The target, a VOC domain-containing protein: MLHHISFGVSNIERAATFYDAALAPLGYIRVWEDLRPGEMDQAVGYGIAGGGDKLALKFCPEGQRPPGPGFHLALAAPSKQGVVDFYEEAIEHGGTGNGSPGLRPHYGPHYFAAFVIDPDGHHIEAVFNSPD

The starting design, a 67-residue minibinder: ARTYYLYDVELEPDGYYDLVVEDDDGNLYNVEVDAETGEIVSVEKNYTGDVDKSGYAEVELDIDELQ

In silico complex, binder last:
Amino acid sequence: MLHHISFGVSNIERAATFYDAALAPLGYIRVWEDLRPGEMDQAVGYGIAGGGDKLALKFCPEGQRPPGPGFHLALAAPSKQGVVDFYEEAIEHGGTGNGSPGLRPHYGPHYFAAFVIDPDGHHIEAVFNSPD
Amino acid sequence: ARTYYLYDVELEPDGYYDLVVEDDDGNLYNVEVDAETGEIVSVEKNYTGDVDKSGYAEVELDIDELQ
Repeated sequence: MLHHISFGVSNIERAATFYDAALAPLGYIRVWEDLRPGEMDQAVGYGIAGGGDKLALKFCPEGQRPPGPGFHLALAAPSKQGVVDFYEEAIEHGGTGNGSPGLRPHYGPHYFAAFVIDPDGHHIEAVFNSPD
Repeated sequence: ARTYYLYDVELEPDGYYDLVVEDDDGNLYNVEVDAETGEIVSVEKNYTGDVDKSGYAEVELDIDELQ
């Protein structure tokens, strides 16, 4: 079972501001946090209420290079509008567009997704893929 | 559940992740995960070691479920 993935971030306040905004349309909230300014072991976790975390941010003040090219984390959206809102919120809060909201038929007839790059260089995707 | 270094993740068209991970003994694994359920569907030891370790994330996995 995969429980969660952790991203290293160089500015945890900036990263948390970005993910608060980008993940809210997907129904993700901070399910825990350990934010102590000036300390090294800071982190914040995001997930569905009552379901535990799926993504955590870990403070890495020296900067941590994201994983190799082609890495991206796909997160489920509750609707097509959730995918659209994810894309718009991410760009508004310092992210970069990497694939606008739309169907991706090669993944299936209902695969609706958007792709962004976070301020630290992590590639993330929101996807709504509901069958008939 | 254990924490692994995560060097690569790719979402395949058929709806699963391909992960490249390293345990604390330095062993590399190729792990396939159902992207919808989070369930691990295969684990294979990676003997080639051809992975860029200059960047990483971390992942918490329960691999023992497959054995």

The site centred on two target strands, Met1 to Phe7 and Leu73 to Leu75, and the loop from Gln64 to His72. The binder's fifth strand paired with the first of these through backbone hydrogen bonds from Glu58, Glu60 and Asp62. On its first strand, Leu6, Val9 and Leu11 covered a nonpolar patch formed by target Ile5, Phe71 and Ala74. All structures and outcomes here are computed predictions, not laboratory measurements.

## Candidate 1: L11M/V59L

The predicted effect of L11M/V59L on binding was negative. In the starting design, binder Leu11 rested against target Ala74, and Val59 against target Leu2 and Ile5. The variant could not be placed reliably. Longer side chains may have fitted less well, but neither mutation could be blamed alone.

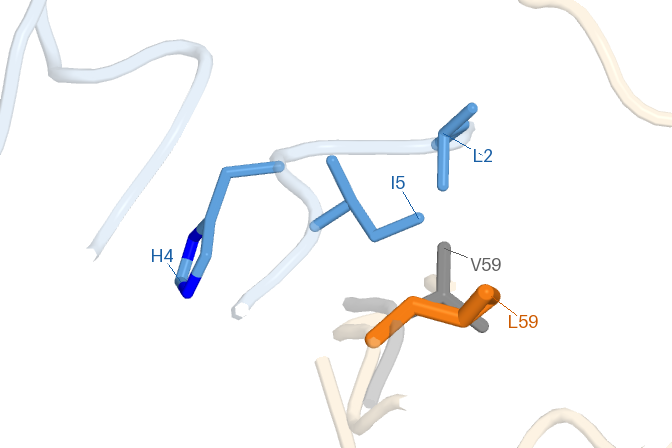
V59L beside target Leu2, His4 and Ile5, with the old side chain gray, the new one orange and target residues blue. Only one of the repeated predictions is pictured each time, with dashes for its possible hydrogen bonds; a bond that most other predictions lack is treated as absent in the text.

## Candidate 2: G38I

According to the model, G38I likely diminished binding. Gly38, in a binder loop, had made a backbone hydrogen bond with target Leu2. With isoleucine the binding mode was uncertain, perhaps because a branched residue resists backbone shapes open to glycine.

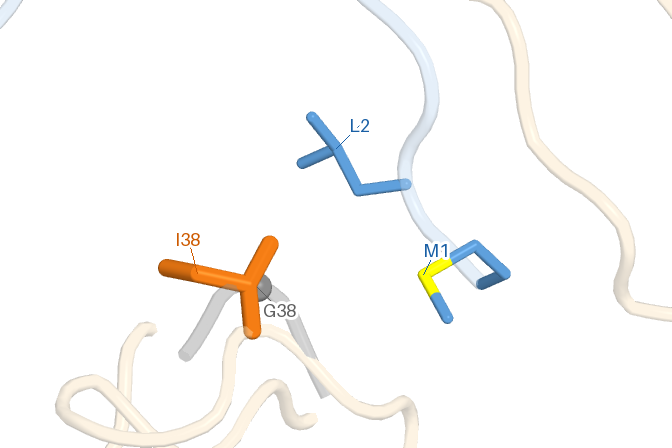
G38I near target Met1 and Leu2.

## Candidate 3: V59R

The complex bearing V59R was predicted to be far looser than with the parent, still the starting design. No dependable arrangement emerged. Long, charged arginine probably suited the nonpolar target Leu2 and Ile5 poorly.

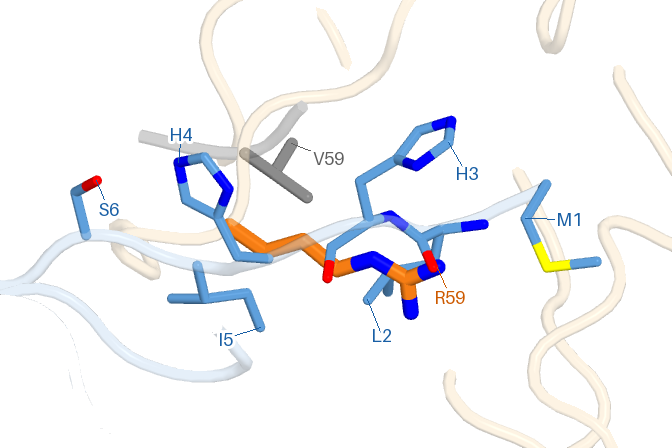
V59R laid onto the parent's pose, along target Met1 to Ser6.

## Candidate 4: E10N

E10N helped predicted binding. Glu10, on the binder's first strand, had only grazed target Gly70, whereas Asn10 hydrogen-bonded to target His72. The shorter, neutral amide seemed better placed to meet the histidine. Binder Tyr17 also gained contact with target Leu73, and this candidate became the parent.

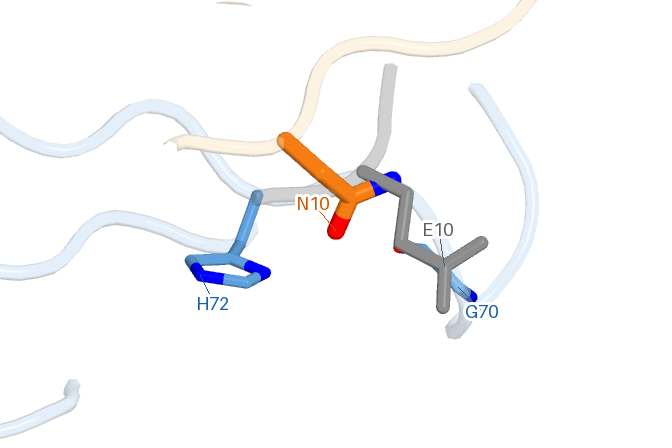
E10N with target Gly70 and His72.

## Candidate 5: V59F

The computed effect of V59F on binding was strongly negative. Valine's fit against target Leu2 and Ile5 gave way to an unresolved complex. Since phenylalanine is also nonpolar, the result suggested a size limit at this point in the binder's fifth strand.

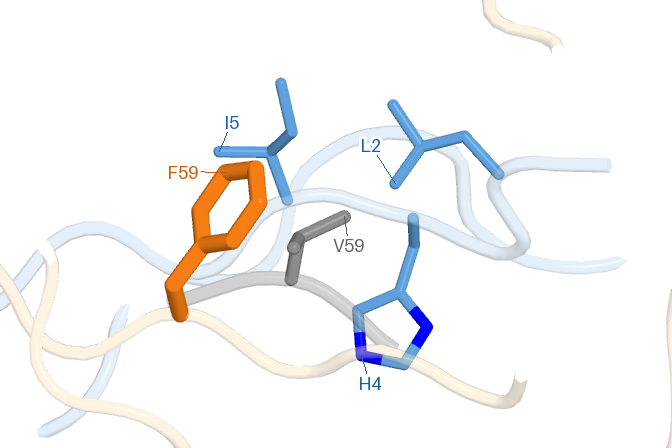
V59F beside target Leu2, His4 and Ile5.

## Candidate 6: P13L/L61S

The model indicated that P13L/L61S greatly diminished binding. Pro13, in a binder loop, had leaned on target Tyr107, and Leu61, in the fifth strand, on target Leu2. The variant had no trustworthy placement. A reshaped loop, the loss of nonpolar surface with serine, or both could have been responsible.

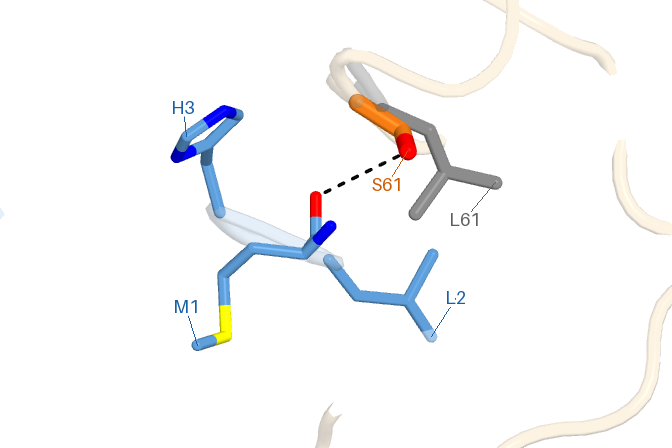
L61S near target Met1, Leu2 and His3.

## Candidate 7: V9I/I40Q

With V9I/I40Q, the complex was predicted to be tighter than with the parent. Binder Ile9 kept valine's contact with target Phe71 and backbone hydrogen bond with His72, and also reached Leu73. In a binder loop, Gln40 only brushed target Met1, where Ile40 had sat closely.

Among other shifts, binder Tyr17 met target Leu2 and binder Asp62 hydrogen-bonded to target His3, while binder Val59 and Glu60 gave up some contacts. Isoleucine's extra carbon plausibly filled nonpolar space, although neither mutation was tested alone. Both were carried forward.

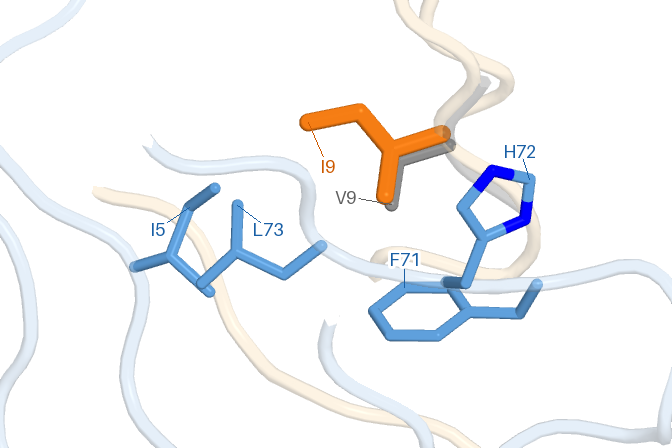
V9I among target Ile5, Phe71, His72 and Leu73.

## Candidate 8: D8F

D8F badly hurt predicted binding. Both residues, on the binder's first strand, merely skimmed target Gly70 and Phe71, and binder Glu60 regained contacts with target His3 and His4. The contacts did not explain the decline.

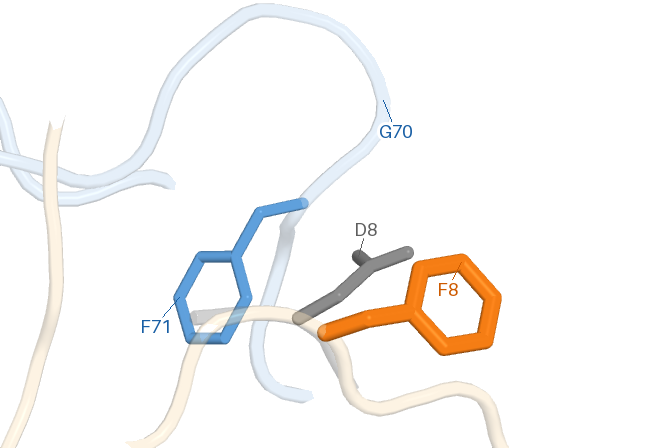
D8F next to target Gly70 and Phe71.

## Candidate 9: G55S/A57K

The modelled effect of G55S/A57K on binding was sharply negative. Binder Gly55 had lain at the edge of target Arg65 to Pro67, with binder Ala57 tucked against target Phe7. The variant's position was unclear. Lysine may have been too large for alanine's space, or serine may have constrained the glycine loop.

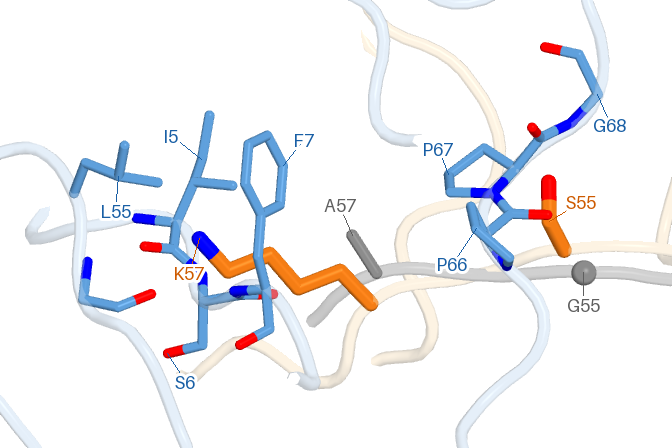
G55S/A57K laid onto the parent's pose, with target residues including Phe7, Pro66 and Pro67.

## Candidate 10: E36W/G55P

By the model's account, E36W/G55P likely weakened binding a great deal. Both binder loop positions had been peripheral, Glu36 near target Lys54 and Gly55 near target Arg65 to Pro67. No convincing complex resulted. Tryptophan's bulk or proline's rigidity could have mattered, but their effects were not separated.

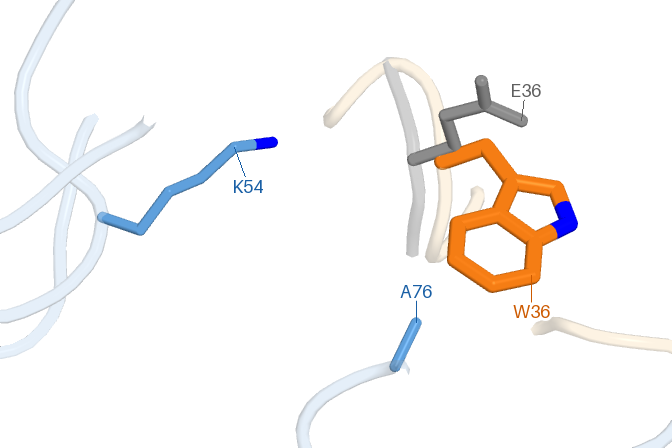
E36W laid onto the parent's pose, near target Lys54 and Ala76.

## Candidate 11: A1S

The complex bearing A1S was expected to be tighter than with the parent. At the binder's N-terminus, Ala1 had rested on target His3, which Ser1 scarcely reached. Elsewhere, binder Asn10 settled against target His72, recovered the hydrogen bond seen in candidate 4, and added one to the backbone of target Gly70. The benefit therefore seemed indirect, by a route the contacts did not reveal. A1S joined the parent.

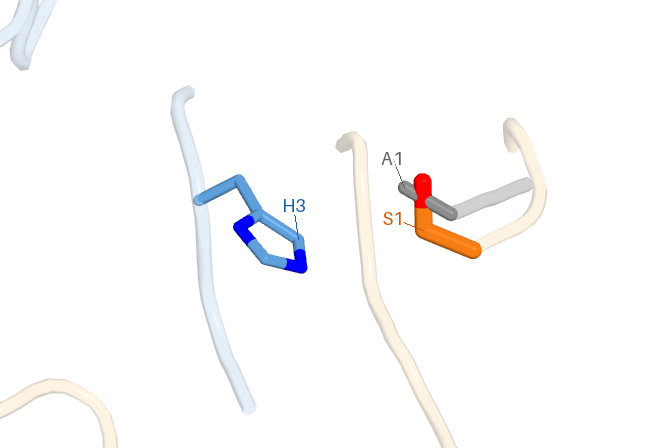
A1S beside target His3.

## Candidate 12: N10L

N10L hurt computed binding severely. Binder Leu10 held no consistent contact with the target, forfeiting asparagine's hydrogen bonds to Gly70 and His72. Neighbouring binder Asp8 and Ile9 also lost their hydrogen bonds to the backbone of target Phe71 and His72. Leucine resembles asparagine in size, so the polar amide was probably what this target loop needed.

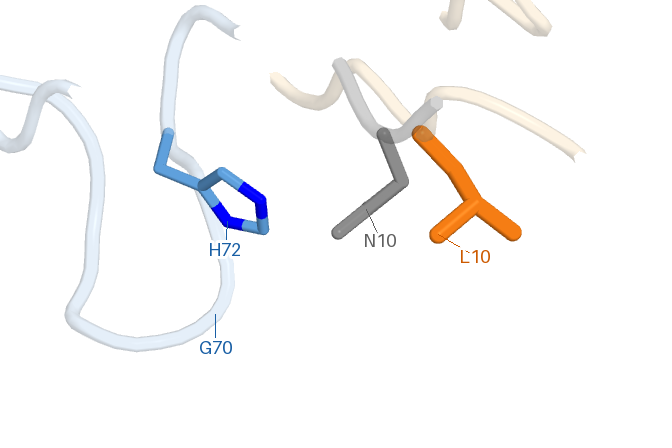
N10L with target Gly70 and His72.

## Candidate 13: I9A

The predicted effect of I9A on binding was strongly negative. Binder Ala9 retained contact with target Phe71 and the backbone bond with His72, but fell short of Leu73. Binder Asn10 lost its hold on target Gly70 and His72. A larger nonpolar side chain at position 9 may thus have steadied its polar neighbour.

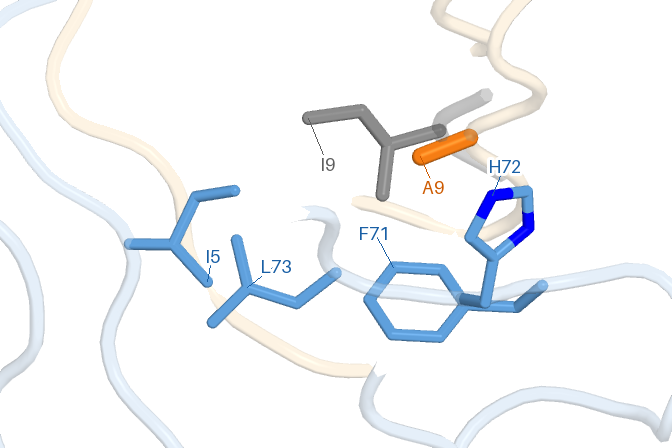
I9A among target Ile5, Phe71, His72 and Leu73.

## Candidate 14: G38Y

The model suggested that G38Y greatly diminished binding. Binder Gly38 had bonded to the backbone of target Leu2, and the tyrosine variant could not be positioned with confidence. Together with G38I, this implied that the loop needed glycine's small size or flexibility.

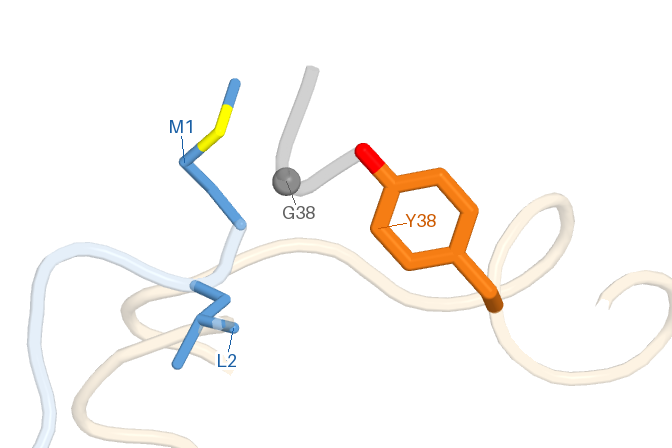
G38Y laid onto the parent's pose, near target Met1 and Leu2.

## Candidate 15: S54Y

With S54Y, the modelled complex was likely looser than with the parent. Tyr54, in a binder loop, lay against target Arg65, which serine had hardly met. However, binder Asp8 and Asn10 lost their hydrogen bonds to the target's Gly70 to His72 stretch, a cost that apparently outweighed the added contact.

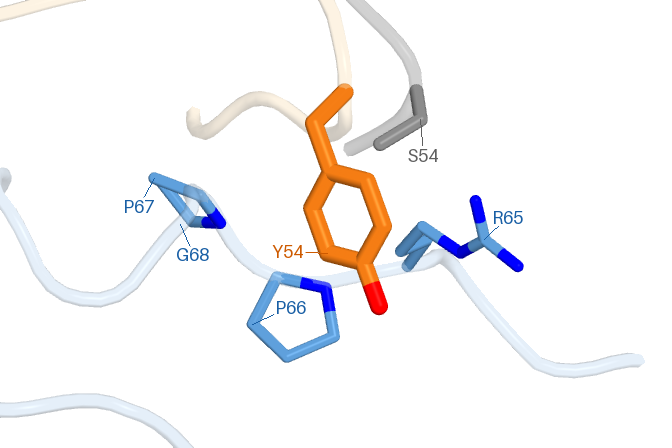
S54Y alongside target Arg65 to Gly68.

## Candidate 16: Y56F

Y56F substantially hurt predicted binding. In the same binder loop, Phe56 stayed against target Gln64 and kept its backbone hydrogen bonds to Gln64 and Arg65. Removing the hydroxyl eliminated the side-chain bond to Gln64, and binder Asp8 and Asn10 again lost their hydrogen bonds. The hydroxyl may have helped seat the binder as a whole.

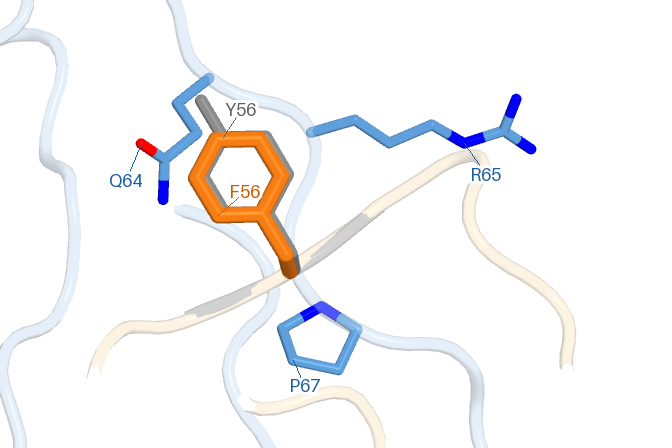
Y56F with target Gln64, Arg65 and Pro67.

## The best design and the target's preferences

Candidate 11, carrying A1S/V9I/E10N/I40Q, ranked best overall, with far better predicted binding than the start and a confidently modelled interface.

Its sequence: SRTYYLYDINLEPDGYYDLVVEDDDGNLYNVEVDAETGEQVSVEKNYTGDVDKSGYAEVELDIDELQ

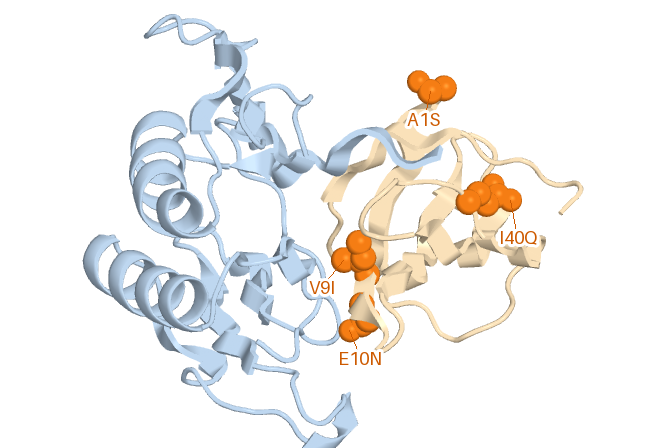
The final complex, with the target pale blue, the binder pale orange and side chains that differ from the start as orange spheres.

The predictions favored a binder that held two stretches of target backbone. Along target Met1 to Phe7, binder Glu58, Glu60 and Asp62 supplied strand pairing, and Glu58 added a salt bridge to target Lys58. Binder Ala57, Val59 and Leu61 provided the nonpolar contacts, with compact valine preferred at 59. Along target Gly70 to Ala74, the favored combination was a branched nonpolar residue at binder position 9, long enough to reach target Leu73, and a short hydrogen-bonding amide at 10. The binder's loops did best with glycine at 38 and tyrosine, including its hydroxyl, at 56.

The predictions argued against bulky residues at binder positions 38 and 59, aromatic rings at 8 and 54, alanine at 9 and leucine at 10. Evidence at 11, 13, 36, 40, 55, 57 and 61 was less direct, because these changed only in pairs. Above all, they favored preserving binder Asn10's hydrogen bonds to target Gly70 and His72, whose loss accompanied several declines even when the mutation lay elsewhere.